Mutating a nanobody against a PqqD family protein

Our target is a PqqD family protein from a Bdellovibrionales bacterium: METYRQNPSIAWNVIGDQVVALSLGEERRIHEFSEVASVIWQHLNSGINFEELHQVVVDQFEVEPAEARKDLRDLLDDLTAKGLVEVHP

Our starting binder is this nanobody, numbered sequentially along its chain: QVQLVETGGGSVQAGDSLTLSCAASERISSLQILGWYRQVPGKEREPVAALGVNGGNTNYADSVEGRFTISRDNAKNTMYLRMSSLKPEDTAVYYCAALASYLGEPYYLYWGQGTQVTVSS

Co-folded model of the target and the binder:
């Protein structure tokens, strides 16, 4: 079962309800997260699987579960492609 | 905008400890991410340590994990890098950095001038 975790090389801070993150490599990219992405990010500190994250989203936000599932998959794919999130088998 | 000034660099022997300081021209509590980078001549600047100011994380490069500690003192408006068990491979110019955003401007990474650390075997 795959788990998702913050890349430990990413520095971040919480400002109000939103996360700002900094990729610390050569590019030093700055990322500002939406409210939903900020909640998800903060649950990724110790590894968590997709279904657990989906439950977090549906518990905390007024979203339809099927729509939340698609949006979460898209978000995790995006964060992984940007090197912000690691996927572990 | 924010100005950062490093102090505490110098020459030491392998196994020694050294603490770098970075004074900020603005309140450290108003900055978002604080960090230390280092650069060996002919190479890119590489991250050493970083911390999120309010509820973020603290992280370290693998090569310094367990030996270096980043910290801050809001009252003194200063961030620190405590370096212990120094190795010749730690020889570099060390830069402090801060991520900040000012009214109407995007986030930007501000740098100090750098301080030299030299570790002899």
């Amino acid at each position: 079962m795959e788990t998702y975790r913050q890349n430990p090389s990413i520095a971040w801070n919480v400002i109000g309800d939103q996360v700002v993150a900094l990729s610390l490599g050569e590019e030093r990219r700055i990322h500002e997260f939406s409210e939903v992405a900020s909640v998800i990010w903060q649950h990724l500190n110790s590894g968590i699987n997709f279904e657990e994250l989906h439950q977090v989203v549906v518990d905390q936000f007024e979203v339809e579960p099927a729509e939340a599932r698609k949006d979460l998959r898209d978000l995790l794919d995006d964060l992984t492609a940007k090197g912000l999130v690691e996927v572990h088998p | 905008q924010v100005q950062l000034v490093e102090t505490g660099g110098g020459s030491v022997q392998a196994g020694d400890s050294l603490t770098l300081s970075c004074a900020a021209s603005e309140r450290i509590s108003s900055l978002q991410i604080l960090g230390w980078y280092r650069q060996v001549p002919g190479k890119e600047r590489e991250p050493v340590a970083a911390l999120g100011v309010n509820g973020g994380n603290t992280n370290y490069a693998d090569s310094v994990e367990g030996r270096f500690t980043i910290s801050r003192d809001n009252a003194k408006n200063t961030m620190y890098l405590r370096m212990s068990s120094l190795k010749p491979e730690d020889t570099a110019v060390y830069y402090c950095a801060a991520l900040a955003s000012y009214l109407g401007e995007p986030y930007y990474l501000y740098w100090g001038q750098g301080t030299q650390v030299t570790v002899s075997s």

Every structure and every change in binding described here is a computed prediction rather than a measurement.

We begin with G52S/Y108L, taking the starting nanobody as the reference. Binder Gly52, in CDR2, grazes target Trp12 and Asn13, while binder Tyr108, in CDR3, grazes target Ile30. Relative to the reference, the pair makes the predicted interaction weaker. Ser52 now rests against target Asn13, but binder Val53 and Asn57 lose hydrogen bonds to target Asn13 and Ile10. Adding a side chain at 52 may displace its neighbors, though Y108L could also contribute.

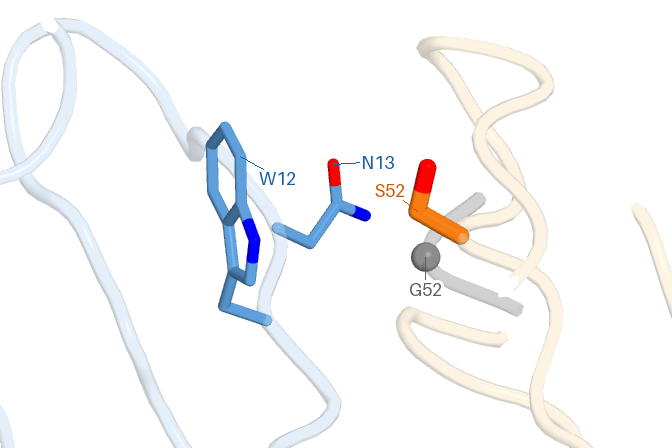
G52S beside target Trp12 and Asn13, with the old side chain in gray, the new one in orange and target residues in blue. The close-ups each come from a single predicted structure, whose polar contacts are dashed; some don't hold up in repeat predictions, and the text doesn't count them.

Next is L31F/N54Q. Binder Leu31 has no consistent contact with the target, whereas Asn54 hydrogen bonds through its backbone to target Asn13. The prediction flags a possible affinity loss. The mutant cannot be placed reliably on the target, so we have no new contacts to explain the result.

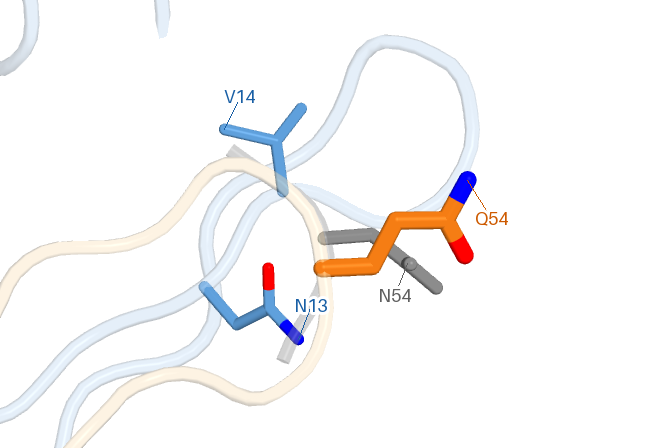
N54Q with target Asn13 and Val14.

N57Q/Y107S changes two loops. In CDR2, binder Asn57 hydrogen bonds to the backbone of target Ile10 and Trp12 and lies against that tryptophan. In CDR3, Tyr107 covers target Val20, Ile30 and Glu32. Carrying these mutations, the modelled complex appears far less stable than the reference, and its geometry is uncertain. Glutamine may overshoot the backbone partners, and serine probably covers little of the hydrophobic patch.

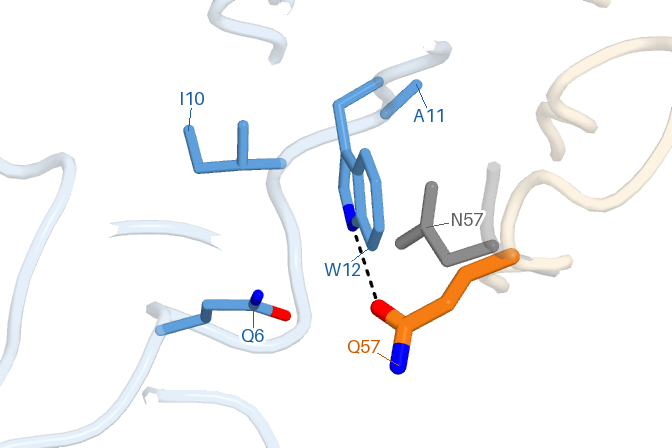
N57Q with target Gln6, Ile10, Ala11 and Trp12.

With I33S/Y107D, we replace that same tyrosine along with binder Ile33, which sits in CDR1 against target Ala11, Trp12, Ala21 and Leu22. The computed call on binding is strongly unfavorable. No dependable binding mode emerges. Both mutations put small polar groups against largely nonpolar surfaces, and the aspartate might also repel target Glu32.

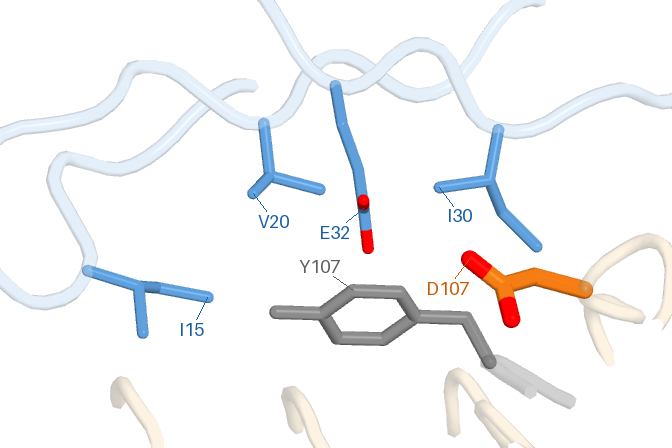
Y107D among target Ile15, Val20, Ile30 and Glu32.

Now take V53L/G55R, both in CDR2. The backbone of binder Val53 hydrogen bonds to target Asn13, and binder Gly55 skims target Trp12, Asn13 and Val14. This mutant is predicted to engage the target much less strongly than the reference does. Its position is unresolved, but larger side chains could plausibly crowd a loop that runs so close to the target strand.

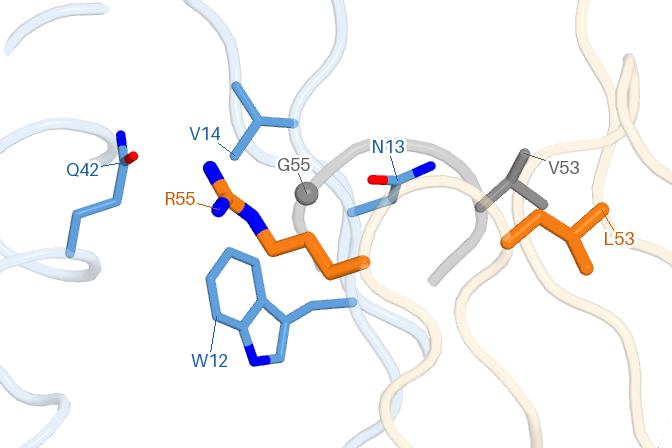
V53L/G55R near target Trp12, Asn13 and Val14.

G52F/N54D stays in that loop, replacing the glycine beside target Trp12 and Asn13 and the asparagine whose backbone bonds to Asn13. Compared with the reference, it makes the computed interaction much weaker. We get no trustworthy contacts. A phenyl ring may need more room than position 52 offers, although we cannot separate that from the new charge at 54.

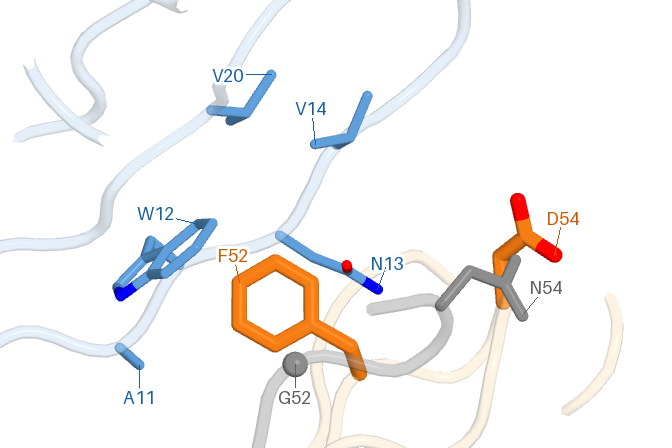
G52F/N54D with target Ala11 through Val14, and Val20.

Consider Q32N/N59T. Binder Gln32, in CDR1, touches target Ile15 and bonds through its backbone to target Asn13. Binder Asn59, in CDR2, bonds to the backbone of target Ile10. The prediction flags a possible affinity gain, and this mutant becomes the reference.

Asn32 keeps the backbone bond and also nestles against target Asn13. Thr59 bonds to the backbone of target Pro8 and contacts target Ser9 and Ala11. Elsewhere, binder Asn57 gives up a hydrogen bond to target Trp12, and binder Leu109 eases off target Arg28. The compact side chains may fit this stretch more snugly, but the credit belongs to the pair.

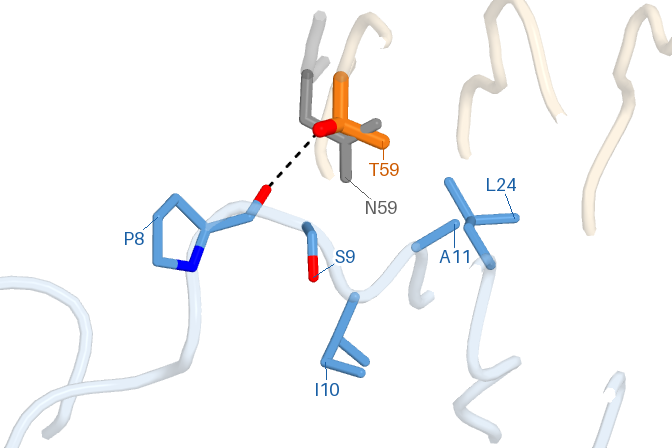
N59T with target Pro8, Ser9, Ile10, Ala11 and Leu24.

On that background comes Y107L/Y108L. Binder Tyr107 lies across target Val20, Ile30 and Glu32, while its neighbor only brushes Ile30. With both leucines, the predicted complex looks less stable than the reference. Leu107 reaches target Ile15, Val20 and Glu32 but leaves Ile30, and binder Asn54 loses its backbone bond to target Asn13. Leucine may be an imperfect substitute for a broad ring, though either position could be responsible.

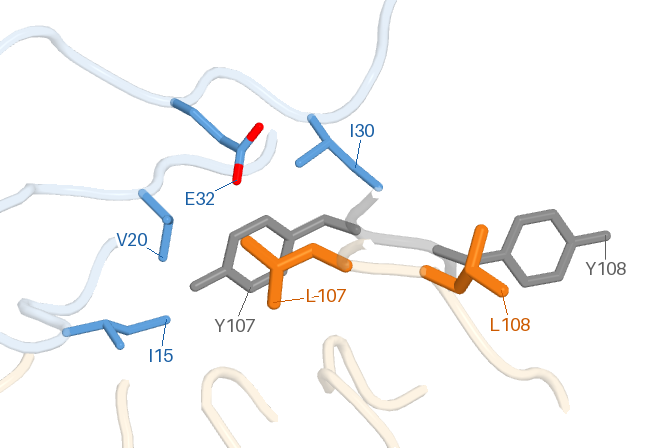
Y107L/Y108L with target Ile15, Val20, Ile30 and Glu32.

Y107T/L109Y replaces the tyrosine over that patch together with binder Leu109, now in marginal contact with target Leu22 and Arg28. Evaluated for binding, it draws a strongly unfavorable prediction. There is no reliable arrangement to inspect. Threonine is probably too short to span the patch, and a ring at 109 does not appear to compensate.

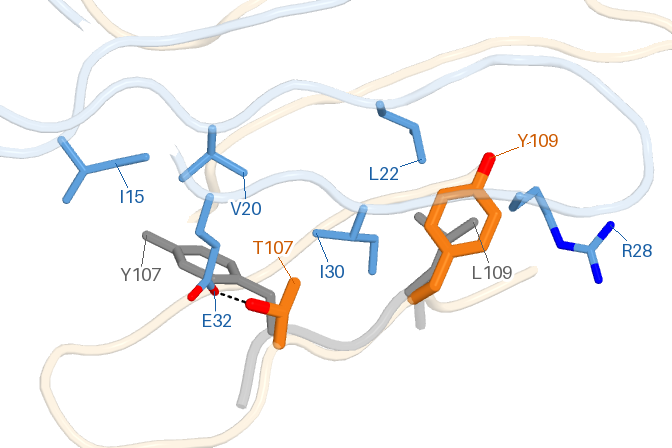
Y107T/L109Y with target Val20, Leu22, Arg28, Ile30 and Glu32.

Back in CDR2, G52L/V53I alters the glycine that skirts target Trp12 and Asn13 and the valine whose backbone bonds to Asn13. The mutant is expected to hold the target far less tightly than the reference does. How it would sit is unclear, but extra bulk could keep the loop's backbone from its partners.

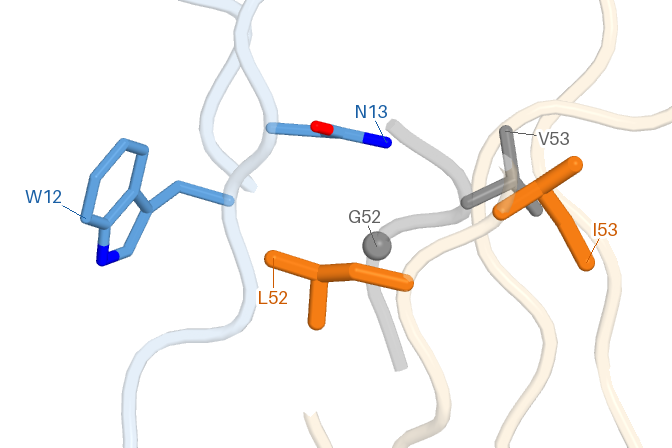
G52L/V53I beside target Trp12 and Asn13.

In V53H/N54F, both original binder residues make backbone hydrogen bonds to target Asn13, and Asn54 also pairs with the backbone of target Val14. Against the reference, these mutations make the predicted interaction much weaker. The model settles on no clear placement. Backbone bonds depend on the shape of a loop, and adjacent rings may distort this one.

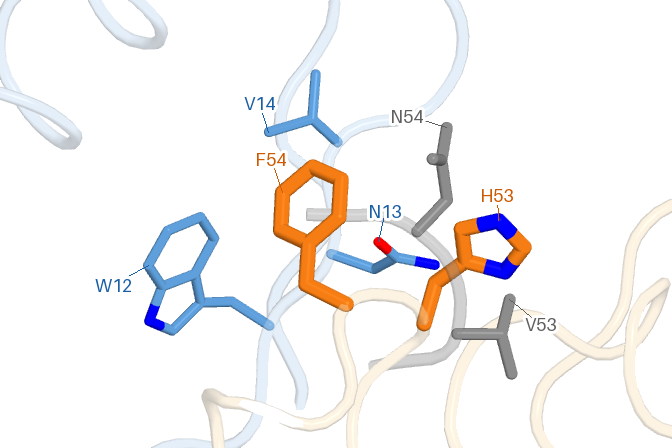
V53H/N54F with target Trp12, Asn13 and Val14.

We turn to G55A/N57R. Binder Gly55 lightly touches target residues 12 to 14, and binder Asn57 bonds to the backbone of target Ile10 and Trp12 while resting on Trp12. Here the computed flag is a possible large loss of affinity. Ala55 scarcely reaches target Asn13. Arg57 still contacts target Trp12 but bonds to the backbone of target Pro8 instead, and binder Val53 and Thr59 lose their hydrogen bonds. The long arginine may be rearranging the network, perhaps helped by the added methyl at 55.

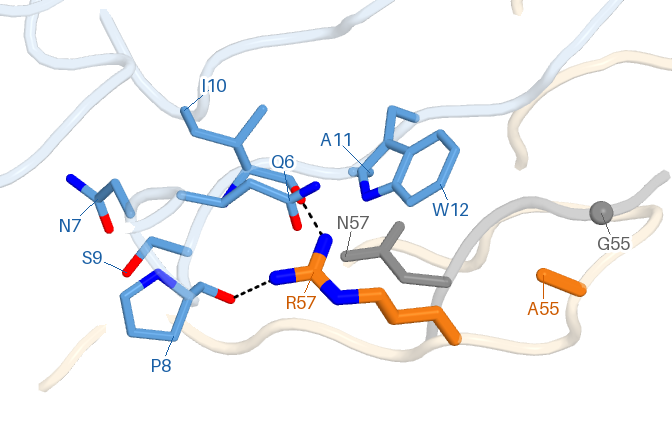
G55A/N57R along target Gln6 through Trp12.

N57I/T59V replaces that same asparagine and binder Thr59, which bonds to the backbone of target Pro8 and touches Ser9 and Ala11. With this pair, the modelled complex appears much less stable than the reference. Its contacts cannot be assigned with confidence. Neither new side chain can hydrogen bond, so target backbone groups may be left without partners.

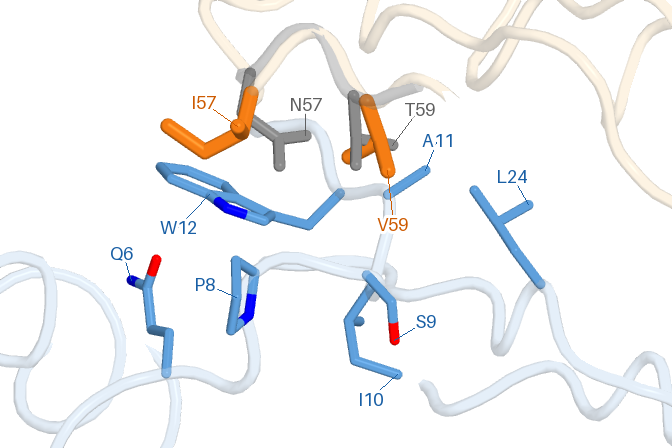
N57I/T59V laid onto the reference's pose, near target Pro8 through Trp12.

Next comes G55S/Y108K. Both binder residues make only glancing contact, Gly55 with target Trp12, Asn13 and Val14, and Tyr108 with target Ile30. The predicted effect on binding is favorable, and we carry both mutations into a new reference.

Ser55 lies against target Trp12, hydrogen bonds to its backbone, and uses its own backbone to bond to target Asn13. Lys108 remains peripheral. Binder Asn54 gains a bond to target Asn13, and binder Tyr107 a backbone bond to target Glu32, while binder Asn57 and Thr59 give up some backbone partners. A small hydroxyl beside the target strand is an appealing explanation, but the lysine's share is unknown.

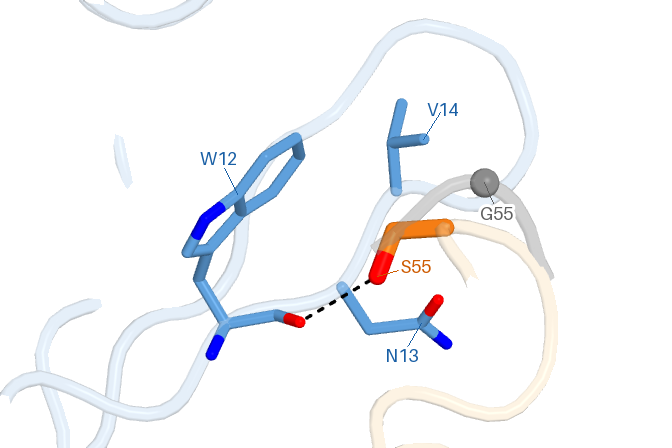
G55S with target Trp12, Asn13 and Val14.

G52V/V53Q revisits the binder glycine near target Trp12 and Asn13 and the valine bonded to Asn13. In the prediction, this mutant engages the target much less strongly than the reference does. Val52 presses on target Asn13, Gln53 has no lasting contact, and binder Asn54 loses its backbone bond to Asn13. As with serine, a side chain at 52 seems to gain contact at its neighbors' expense, although the glutamine may matter too.

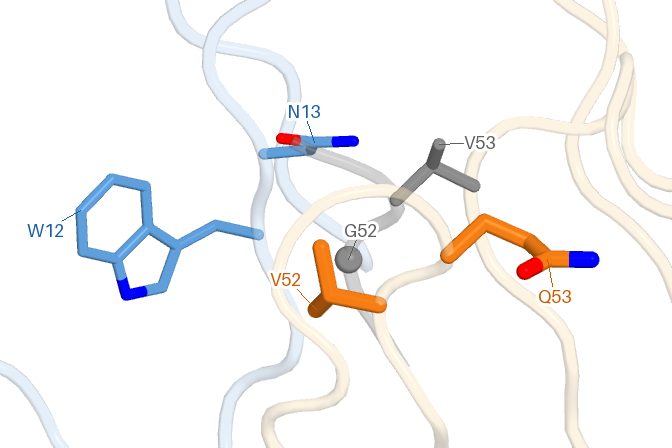
G52V/V53Q beside target Trp12 and Asn13.

Now L31D/N57D. Binder Leu31 at this point just brushes target Asn13 and Ile15, while binder Asn57 rests on target Trp12 and bonds to its backbone. Relative to the reference, the aspartates make the modelled interaction far weaker, with no convincing geometry. Aspartate resembles asparagine in shape but lacks its amide donor, which may matter at 57. Either new charge could also be costly to remove from water.

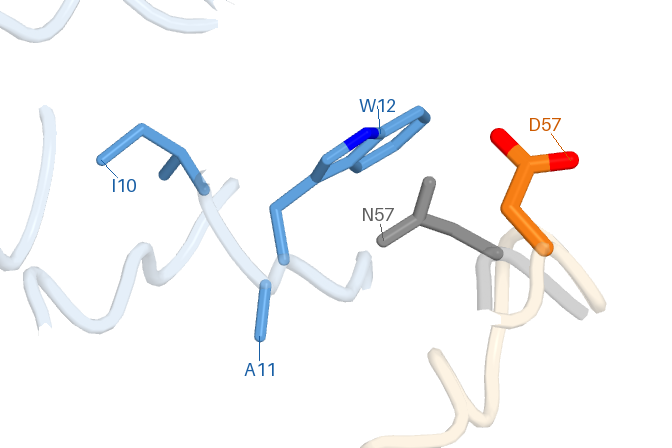
N57D laid onto the reference's pose, with target Ile10, Ala11 and Trp12.

V53A/L99M changes the valine whose backbone bonds to target Asn13 and a CDR3 leucine touching target Ile30. The computation flags a possible loss of affinity. Yet Ala53 keeps the bond, Met99 contacts both target Val20 and Ile30, and binder Tyr107 gains contact with Ile30. The contacts do not explain this result.

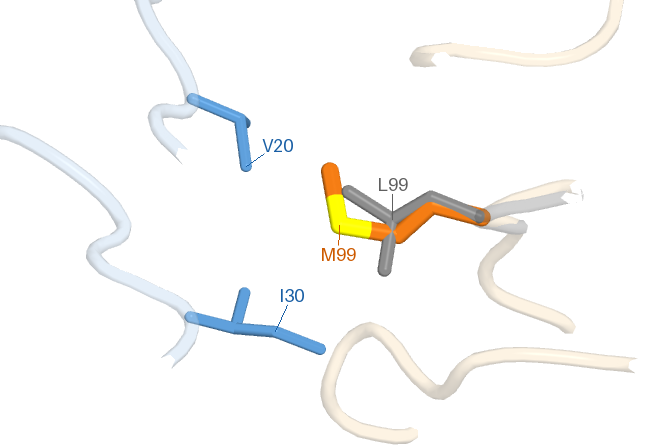
L99M with target Val20 and Ile30.

For N54D/P106Y, binder Asn54 starts against target Asn13, bonding through both backbone and side chain, and Pro106, in CDR3, grazes target Glu32. Carrying the pair, the predicted complex appears far less stable than the reference. Asp54 retains those contacts, while Tyr106 finds no steady partner. Binder Tyr107 loses its backbone bond to target Glu32, and binder Asn32 and Thr59 lose some packing. The proline may help shape CDR3, though the added charge is another candidate.

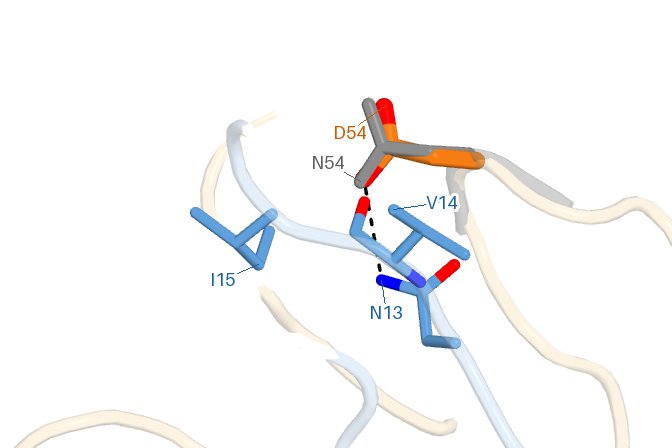
N54D with target Asn13, Val14 and Ile15.

N54D/Y107L combines that same change beside target Asn13 with replacement of binder Tyr107, which rests on target Val20 and Glu32 and bonds through its backbone to Glu32. The computed call is unfavorable. Asp54 keeps its hydrogen bonds but loses its packing. Leu107 touches target Val20, Ile30 and Glu32 without the backbone bond, and binder Asn57 loses its bond to target Trp12. Nonpolar contact may not make up for these losses, and neither mutation can be singled out.

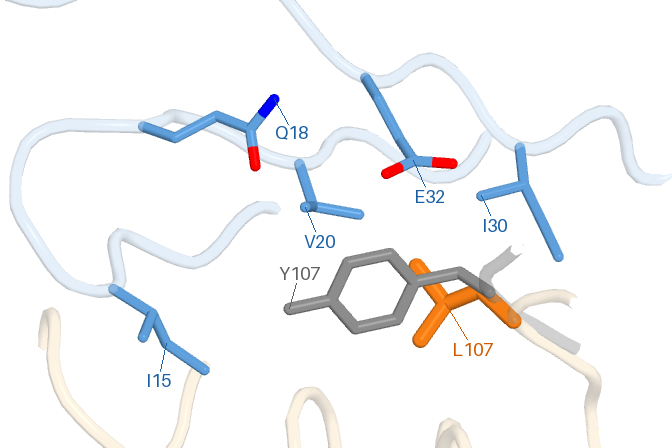
Y107L among target Ile15, Gln18, Val20, Ile30 and Glu32.

The best design overall carries Q32N/G55S/N59T/Y108K and is predicted to bind far better than the starting nanobody, with a confidently modelled interface. Here is its sequence: QVQLVETGGGSVQAGDSLTLSCAASERISSLNILGWYRQVPGKEREPVAALGVNSGNTTYADSVEGRFTISRDNAKNTMYLRMSSLKPEDTAVYYCAALASYLGEPYKLYWGQGTQVTVSS

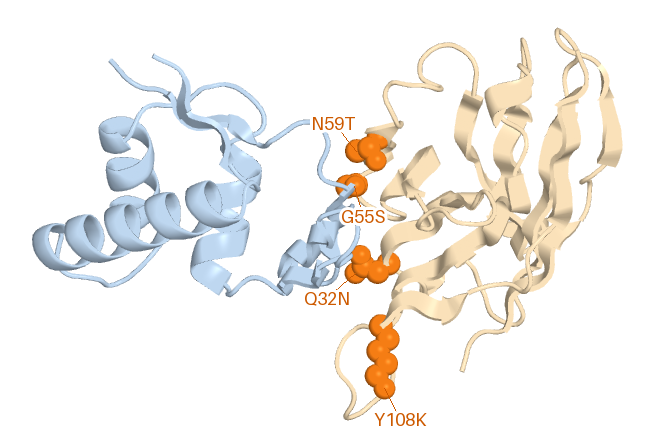
The whole final complex, with the target in pale blue, the binder in pale orange and side chains that differ from the start as orange spheres.

So what does this target want? The predictions favor compact polar side chains along its Ser9 to Asn13 stretch: binder Asn32 and Asn54 against target Asn13, binder Ser55 and Asn57 bonding to the backbone of target Trp12, and binder Thr59 against target Ser9 and Ala11. They also favor keeping the binder's Gly52 and Val53, apparently so that CDR2 can bring its backbone close.

Beside that network, they favor hydrophobic cover, with binder Ile33 on target Ala11, Trp12 and Leu22, binder Leu99 on target Ile30, and the aromatic Tyr107, preceded by proline, over target Val20 and Glu32. Binder Tyr37, Leu109 and Trp111 meet target Arg28, though the framework positions remain untested. Position 108 lies at the edge and accepts lysine.

Because the mutations all come in pairs, advice on any single position is an inference. With that caution, the predictions argue against bulky additions at binder positions 52 to 55, aspartate at 54 or 57, nonpolar replacements at 57 and 59, and exchanging the ring at 107 for something smaller.